# Tuning a minibinder against a Bacillus phage ABA sandwich protein

The surface this binder covers has three parts: the exposed edge of a β-strand, a largely nonpolar patch on the neighboring helices, and an N-terminal tail. It belongs to a phage ABA sandwich domain-containing protein from Bacillus. All structures and outcomes here are computed predictions, not laboratory measurements.

Target sequence: MITLKKETLERMNTLLAVKVMGFKWGRDETFKEEGWIQGEKKNEYTFVRSFKPSTNLEHAWMIANQLTKDNGLIQDGKLVRELDSFDLNFECGIWESEFSITSSKGYWKVEAKTPELAISLSALVFAGVGITEFQKEMKEE

Starting sequence of the 70-residue binder: SRHPRDADTFSVVILPLDGDPADIIRIEMGPYDPDDPAAVTEATRREAEELAAFFRRLGLDPYVRNNPAQ

Folding the sequences together gives this model.
């Protein structure tokens, strides 16, 4: 299995929680526990105690499910990036993942040893995290 | 053409800590705008370098590889 630093994986997980899932760290009054909270309405929110999509396939699939259900990335209640397609493929011992932007200007295919890492990295790229020119474009629409 | 032979693509390659080539992570980035290959090549290269810089800030050791147009 790919050996990445634990701190790097944790930073990736936090970025995915905040930038892709729209989670905020807080206390859930129902469970009396701290964790990730998605949603602003008191009776319509999602709470997860732990979110580790870079190493947990079920958590990575939460990302894919949300992006495909929302037809893209939602920020502040608005669709800021429309999803054209999601592809997950296994070929020659390597997992491939791509969340394609509706724009036909480019593509970003991620290859990794595990599906959860491939999904997580491709979701970060789809959200424009760490791509300065991409982030500038999204801000200036 | 159905192939991006007028523009280079770029890969951001992340080597695993154990050095096993089978564990390499690769992000391949294709043309941003196929209608202007020269501008597309430079824009795509720049994006790959920015992504590599992001991964360096995460504590990874990436490099950018040019995949020439065919």
């Amino acid at each position: 299995m790919i050996t990445l630093k634990k701190e790097t994986l944790e930073r990736m997980n936090t970025l995915l929680a905040v930038k892709v899932m729209g989670f905020k760290w807080g206390r859930d009054e129902t469970f009396k526990e701290e964790g990730w909270i998605q949603g602003e309405k008191k009776n319509e929110y999602t709470f997860v105690r732990s979110f580790k999509p870079s190493t947990n396939l079920e958590h990575a699939w939460m990302i894919a499910n949300q992006l495909t259900k929302d037809n893209g990335l939602i920020q502040d209640g608005k669709l800021v990036r429309e999803l054209d397609s999601f592809d997950l493929n296994f070929e020659c011992g390597i997992w491939e993942s791509e969340f394609s932007i509706t724009s036909s200007k480019g593509y970003w295919k991620v290859e990794a040893k595990t599906p959860e890492l491939a999904i997580s990295l491709s979701a970060l790229v789809f959200a424009g995290v760490g791509i300065t020119e991409f982030q500038k474009e999204m801000k200036e629409e | 053409s159905r192939h991006p032979r007028d523009a280079d693509t770029f890969s951001v390659v992340i080597l695993p800590l154990d050095g096993d080539p089978a564990d390499i992570i690769r992000i391949e980035m294709g043309p941003y705008d196929p209608d202007d290959p020269a501008a597309v090549t430079e824009a795509t290269r720049r994006e790959a370098e920015e992504l590599a810089a992001f991964f360096r800030r995460l504590g990874l050791d990436p490099y950018v590889r040019n995949n020439p147009a065919q």

At the start, the binder's second strand pairs with the backbone of target Tyr107, Lys109 and Glu111, placing binder Ile25, Ile27 and Met29 against nonpolar side chains. The binder's helix lies across target Leu15, Leu121 and Ile131, while binder Leu17 meets the tail. Each trial mutates the working design, the best binder so far, and is judged against it.

## Trial 1: Glu50 to Ser

Mutating Glu50 to Ser is predicted to make the binder far superior to the starting design. From the binder's helix, glutamate only grazes target Gly130 and Thr132, whereas serine hydrogen-bonds to the Gly130 backbone. Binder Glu47 also gains hydrogen bonds to the backbone of target Thr132 and Glu133. A short hydroxyl probably suits this exposed backbone better than a long acid does. The variant becomes the working design.

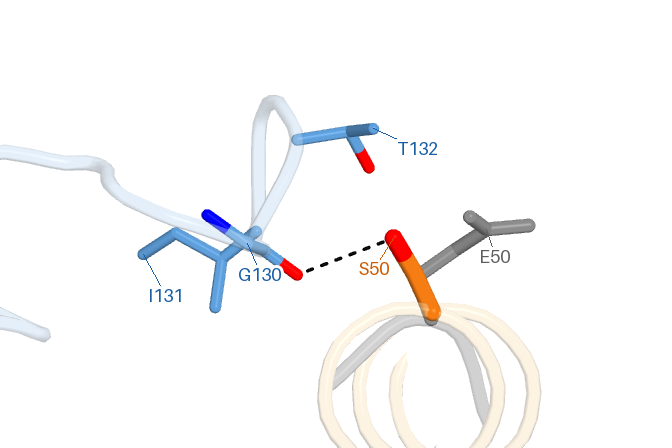
Glu50 to Ser, with the old side chain gray, the new one orange, and target Gly130, Ile131 and Thr132 blue. Only one of the repeated predictions is pictured each time, with dashes for its possible hydrogen bonds; the text goes by what most predictions agree on, which may be fewer bonds.

## Trial 2: Leu17 to Ile, Asp23 to Thr, Thr44 to Val

With Leu17 to Ile, Asp23 to Thr and Thr44 to Val, predicted affinity declines steeply. Ile17 still touches target Lys5 but loses the backbone hydrogen bond to Thr3. Binder residue 23 trades target Thr3 for Lys113, and Val44 picks up target Phe134. A looser hold on the tail may outweigh these gains, though no single mutation can be blamed. The set is dropped.

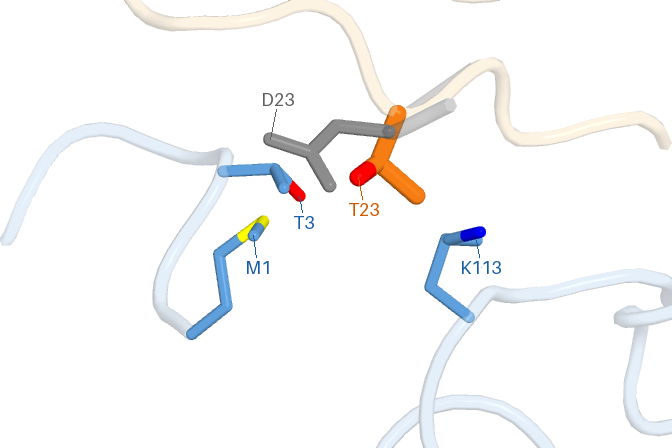
Asp23 to Thr, with target Met1, Thr3 and Lys113.

## Trial 3: Ala43 to Arg

The Ala43 to Arg variant is expected to perform worse than the working design. Alanine at this helix position has no lasting target contact, and arginine merely brushes target Lys105. Binder Pro16 and Asp23 lose touch with target Thr3, and binder Glu47 loses its bond to Thr132. Repulsion between arginine and lysine may contribute. Ala43 stays.

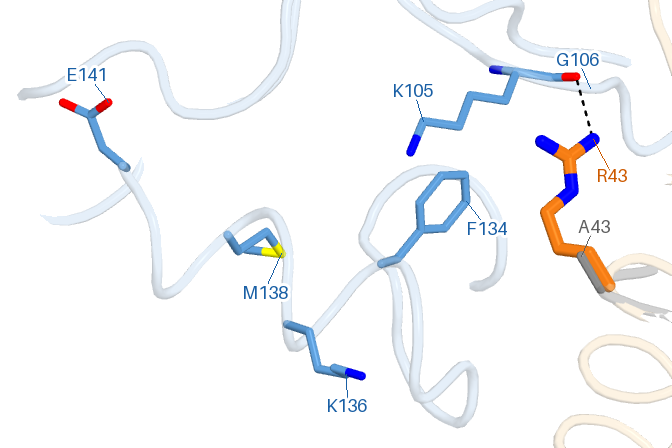
Ala43 to Arg, with target residues including Lys105, Phe134 and Lys136.

## Trial 4: Ser1 to Gln

Ser1 to Gln is modelled as an affinity-reducing change. The binder's first residue gives up a faint contact with target Lys109, and binder Glu47 loses its bond to the backbone of target Glu133. These small differences do not clearly explain the decline. Glutamine is not kept.

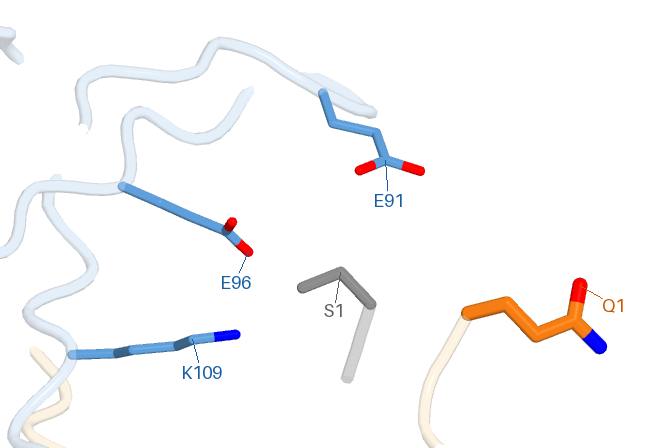
Ser1 to Gln, with target Glu91, Glu96 and Lys109.

## Trial 5: Tyr32 to Phe, Leu51 to Ser, Leu58 to Glu

Under Tyr32 to Phe, Leu51 to Ser and Leu58 to Glu, predicted binding is impaired. The binder shifts, and Phe32, lacking a hydroxyl, loses hydrogen bonds to target Glu98 and Ser100, although its backbone bonds to Ser104. Ser51 scarcely reaches target Val125 and Gly130, where leucine rests, while Glu58 gains a salt bridge to target Arg11. Either loss could be responsible, and none of the three is kept.

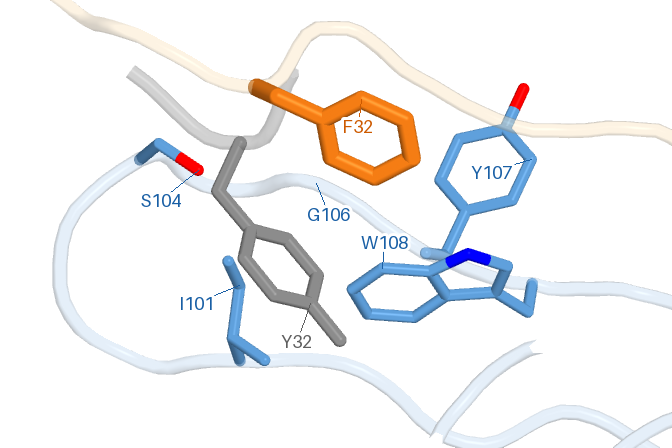
Tyr32 to Phe, with the old binder laid onto the new pose near target Ser104, Gly106 and Trp108.

## Trial 6: Leu60 to Ala

Leu60 to Ala is predicted to make the binder superior to the working design. Leucine, in the loop after the helix, leans on target Leu4 and Thr8, which alanine hardly reaches. However, binder Leu17 and Asp18 gain backbone hydrogen bonds with target Ile2. Removing bulk may let the tail settle along that binder loop, so that giving up one contact allows better ones. Ala60 joins the working design.

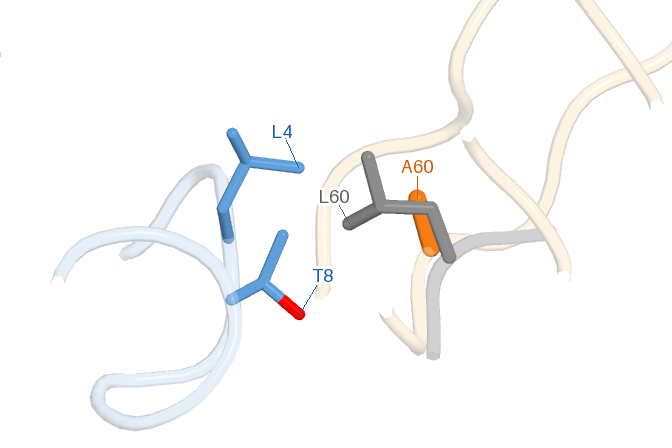
Leu60 to Ala, with target Leu4 and Thr8.

## Trial 7: Gly59 to Tyr

For Gly59 to Tyr, computed affinity falls far below that of the working design. Glycine sits just past the binder's helix, lightly touching target Lys5 and Thr8. With tyrosine, the binder cannot be placed reliably, so its contacts are unknown. The turn may need backbone angles that glycine adopts most easily. Gly59 stays.

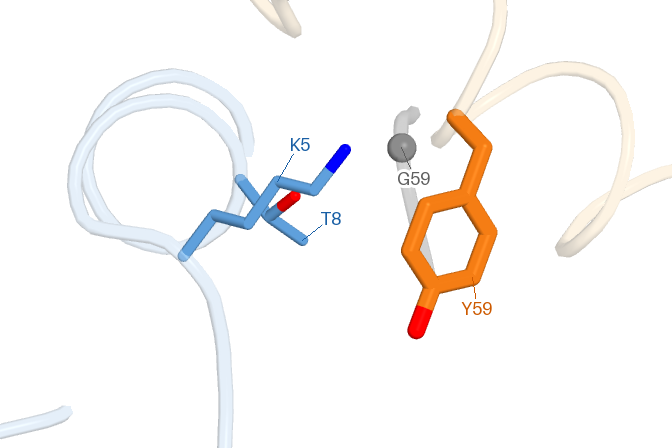
Gly59 to Tyr, laid onto the earlier design's pose beside target Lys5 and Thr8.

## Trial 8: Asp18 to Ile, Asp23 to Ser, Ile25 to Ser

The variant with Asp18 to Ile, Asp23 to Ser and Ile25 to Ser is expected to perform far worse. In the working design, Asp18 hydrogen-bonds to target Ile2, Asp23 touches target Met1, and Ile25 nestles among target Leu4, Leu117 and Leu121. The variant yields no trustworthy complex and is discarded. Serine in that leucine cluster is a plausible cause, but it is not tested alone.

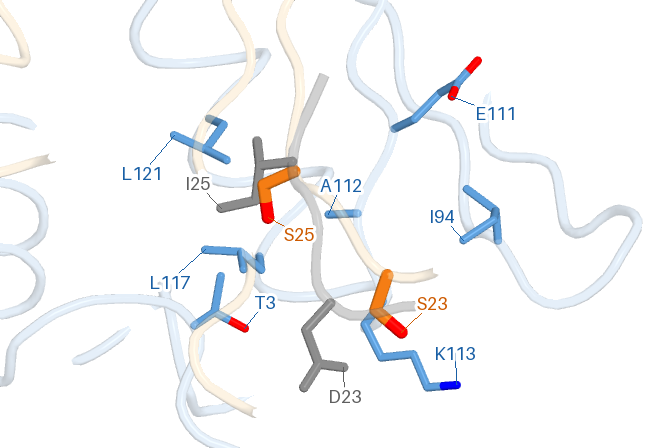
Ile25 to Ser and Asp23 to Ser, laid onto the earlier design's pose near target Thr3, Lys113, Leu117 and Leu121.

## Trial 9: Gly59 to Asp

Gly59 to Asp is modelled as a strongly affinity-reducing change. Aspartate turns a faint contact with target Thr8 into a hydrogen bond, but the binder shifts and its Leu17 loses backbone pairing with target Ile2 and Thr3. Since an aromatic and an acidic replacement both fare badly, glycine's small size or flexibility probably matters here. It is retained.

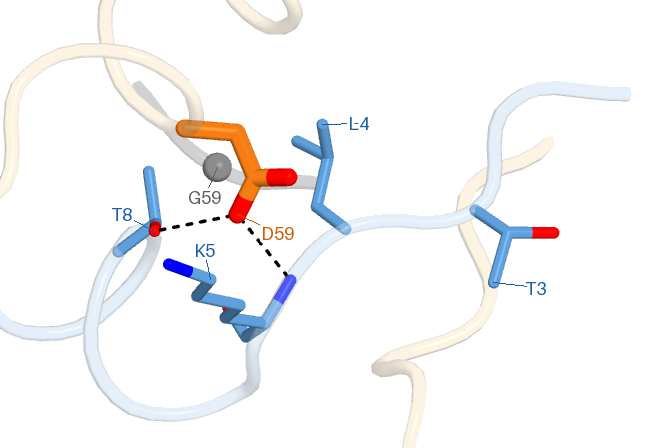
Gly59 to Asp, with target Thr3, Leu4, Lys5 and Thr8.

## Trial 10: Leu17 to Val, Asp23 to Asn, Phe55 to Leu

Under Leu17 to Val, Asp23 to Asn and Phe55 to Leu, predicted binding is preserved. Val17 keeps leucine's backbone bonds and its contacts with target Ile2, Leu4 and Lys5. Asn23 touches target Thr3 as well as Met1, while Leu55 draws back from target Leu121. These conservative swaps leave the tail paired, which may explain the tolerance. Without a gain, the working design stands.

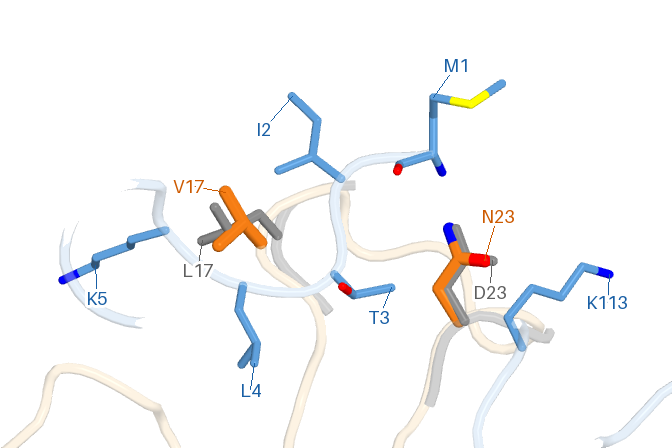
Leu17 to Val and Asp23 to Asn, with target Met1 through Lys5 and Lys113.

## Trial 11: Arg5 to Met, Ile27 to Arg, Tyr32 to Arg

Arg5 to Met, Ile27 to Arg and Tyr32 to Arg are predicted to make the binder far inferior. Beforehand, Arg5 has no stable target partner, Ile27 rests on target Val110, and Tyr32 skims target Lys105 and Gly106. Afterward, no dependable binding arrangement emerges. Burying a charge at strand position 27 could be costly, though the other mutations may contribute. All are dropped.

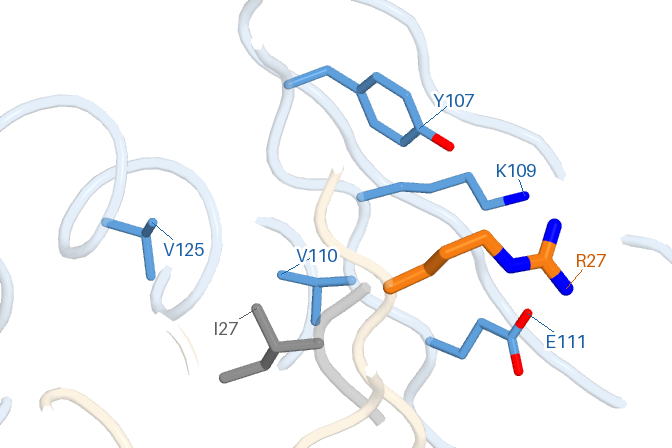
Ile27 to Arg, laid onto the earlier design's pose near target Lys109, Val110 and Val125.

## Trial 12: Asp23 to Thr, Asp35 to Gln, Phe54 to Leu

With Asp23 to Thr, Asp35 to Gln and Phe54 to Leu, computed affinity declines. Leu54 keeps target Val129 and Gly130 but misses Leu15, which the ring reaches. Thr23 leaves target Met1, position 35 stays off the interface, and backbone pairing with the tail weakens. Either the shorter reach or the looser tail could explain the result. The set is not kept.

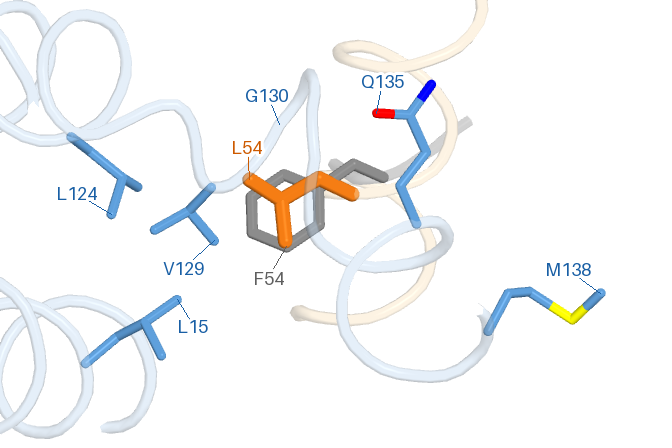
Phe54 to Leu, with target residues including Leu15, Val129 and Gly130.

## Trial 13: Arg2 to Pro

The Arg2 to Pro variant is expected to perform on par with the working design. Arginine, in the binder's opening loop, only grazes target Glu98, and proline makes no persistent contact. There seems to be little to lose here, and Arg2 remains.

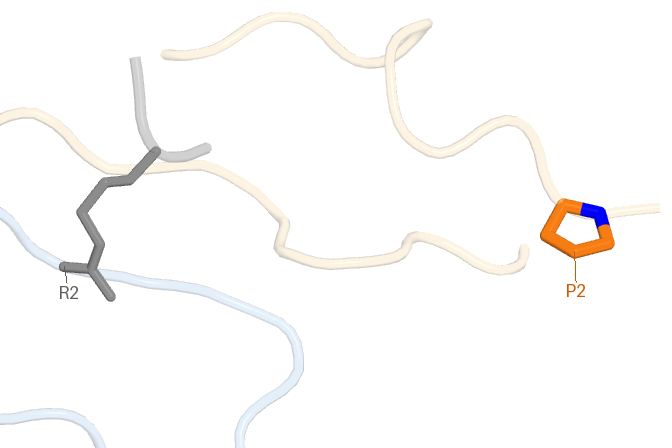
Arg2 to Pro, with the old binder laid onto the new pose and no target residue near enough to draw.

## Trial 14: Phe55 to Ile

Phe55 to Ile is modelled as an affinity-neutral change. This helix position loses its contact with target Leu121, as does binder Ile25, while binder Tyr32 settles against target Lys105. Together with the leucine in trial 10, this suggests that the ring at position 55 is dispensable. The working design is unchanged.

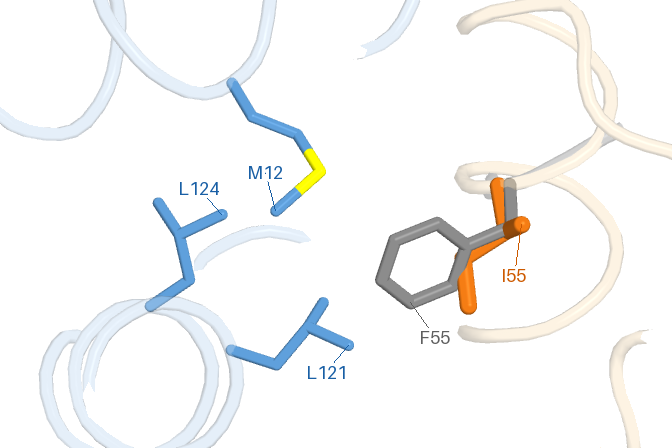
Phe55 to Ile, with target Met12, Leu121 and Leu124.

## Trial 15: Leu17 to Asp

Under Leu17 to Asp, predicted binding is severely impaired. Leucine lies against target Ile2, Leu4 and Lys5 and pairs with the backbone of Ile2 and Thr3. Aspartate retains only a glancing contact with Lys5, and binder Asp18 also loses its bonds to target Ile2. A nonpolar side chain apparently helps hold the tail where the backbones can pair. Leu17 stays.

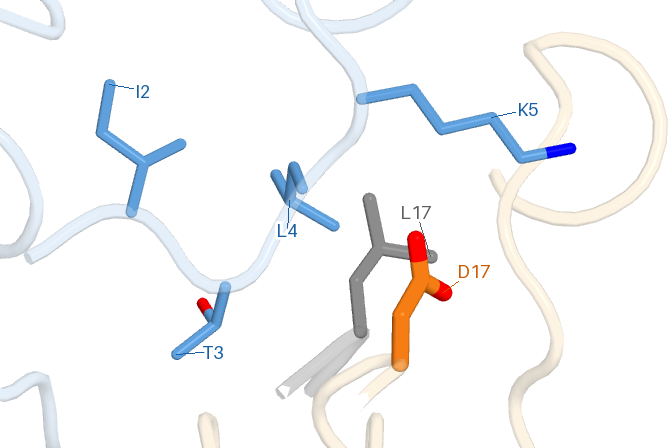
Leu17 to Asp, with target Ile2, Thr3, Leu4 and Lys5.

## Trial 16: Ser1 to Lys, Pro31 to Gly, Leu51 to His

Ser1 to Lys, Pro31 to Gly and Leu51 to His are predicted to make the binder far superior. Lys1 forms a salt bridge with target Asp84, where serine has no partner. Gly31 gives up proline's backbone bond to target Gly106 and its close contact with Tyr107, while binder His3 gains a hydrogen bond to target Ser104.

His51 keeps leucine's contacts with target Val125 and Gly130, adds Gly128 and Ile131, and hydrogen-bonds to the Gly130 backbone. A polar ring plausibly suits this mix of nonpolar surface and exposed backbone, but the credit cannot be divided. All three mutations enter the working design.

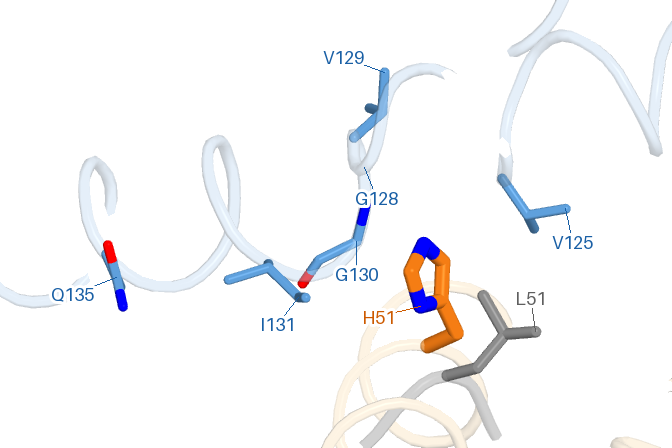
Leu51 to His, with target residues including Val125, Gly128, Gly130 and Ile131.

## Trial 17: Leu58 to Tyr

For Leu58 to Tyr, computed affinity shows no real departure from the working design. At the end of the binder's helix, tyrosine keeps the backbone bond to target Thr8 and the contact with Arg11. It also touches target Glu7 and hydrogen-bonds to Glu137, but binder Phe55 loses target Val125. Gains and losses may cancel, and Leu58 stays.

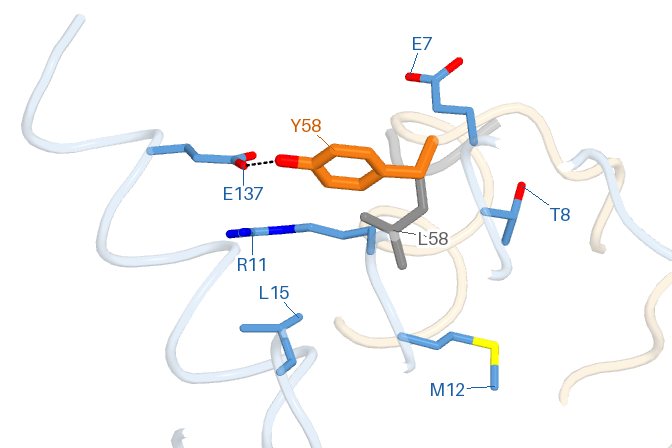
Leu58 to Tyr, with target residues including Glu7, Thr8, Arg11 and Glu137.

## Trial 18: Leu58 to Glu

The Leu58 to Glu variant is expected to perform about as well as the working design. Glutamate keeps the bond to target Thr8 and converts the Arg11 contact into a salt bridge. Along the target's tail, binder Leu17 loses contacts while binder Ile14 gains some. The salt bridge brings no net benefit, perhaps because water competes for both charges. The mutation is not adopted.

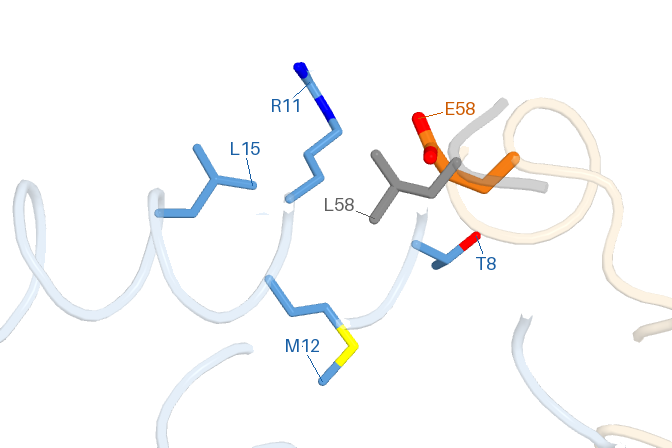
Leu58 to Glu, with target Thr8, Arg11, Met12 and Leu15.

## Trial 19: His3 to Met, Asp23 to Pro, Ile27 to Tyr

Together, His3 to Met, Asp23 to Pro and Ile27 to Tyr are modelled as strongly affinity-reducing. In the working design, His3 hydrogen-bonds to target Glu98 and Ser104, Asp23 forms a salt bridge with target Lys113, and Ile27 fits against target Val110 and Val125. The variant's placement is too uncertain to interpret. Lost polar bonds or crowding by tyrosine could be the cause, and the set is rejected.

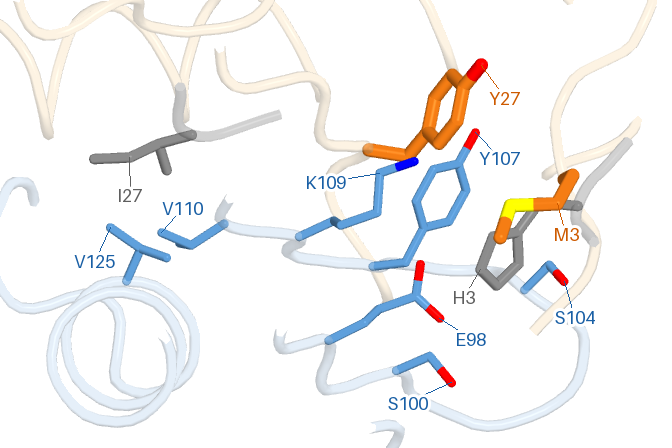
Ile27 to Tyr and His3 to Met, laid onto the earlier design's pose near target Glu98, Ser104, Val110 and Val125.

## What this target wants from a binder

The best design comes from trial 16 and is predicted to bind far better than the start. It carries Ser1 to Lys, Pro31 to Gly, Glu50 to Ser, Leu51 to His and Leu60 to Ala.

Final sequence: KRHPRDADTFSVVILPLDGDPADIIRIEMGGYDPDDPAAVTEATRREAESHAAFFRRLGADPYVRNNPAQ

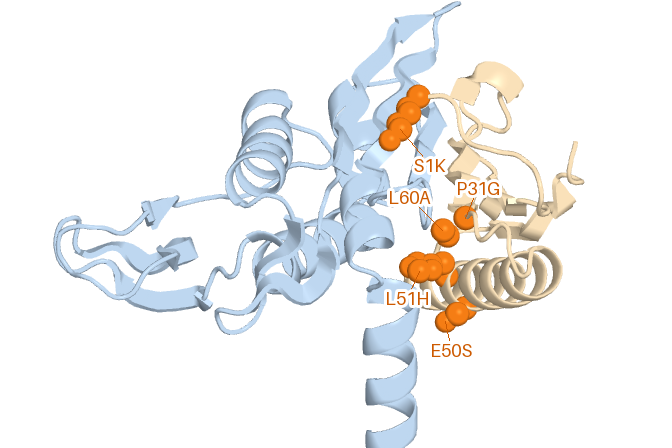
The final complex, with the target pale blue, the binder pale orange, and side chains that differ from the start as orange spheres.

Along the target's strand edge, the predictions favor backbone pairing supported by nonpolar binder residues Ile25, Ile27 and Met29. Variants with serine at 25, or arginine or tyrosine at 27, fare very poorly, though always alongside other mutations.

Near target Gly130, they favor side chains that hydrogen-bond to exposed backbone. Binder Ser50 helps on its own, and His51 belongs to a favorable set with Lys1 and Gly31. Binder Phe54 appears worth keeping for its reach to target Leu15, whereas position 55 tolerates other nonpolar residues and 58 accepts tyrosine or glutamate.

At the target's tail, the predictions favor leucine or valine at binder position 17, glycine at 59 and a small residue such as alanine at 60. They argue against aspartate at 17, against replacing Gly59, and against adding a local contact at the expense of backbone pairing with the tail.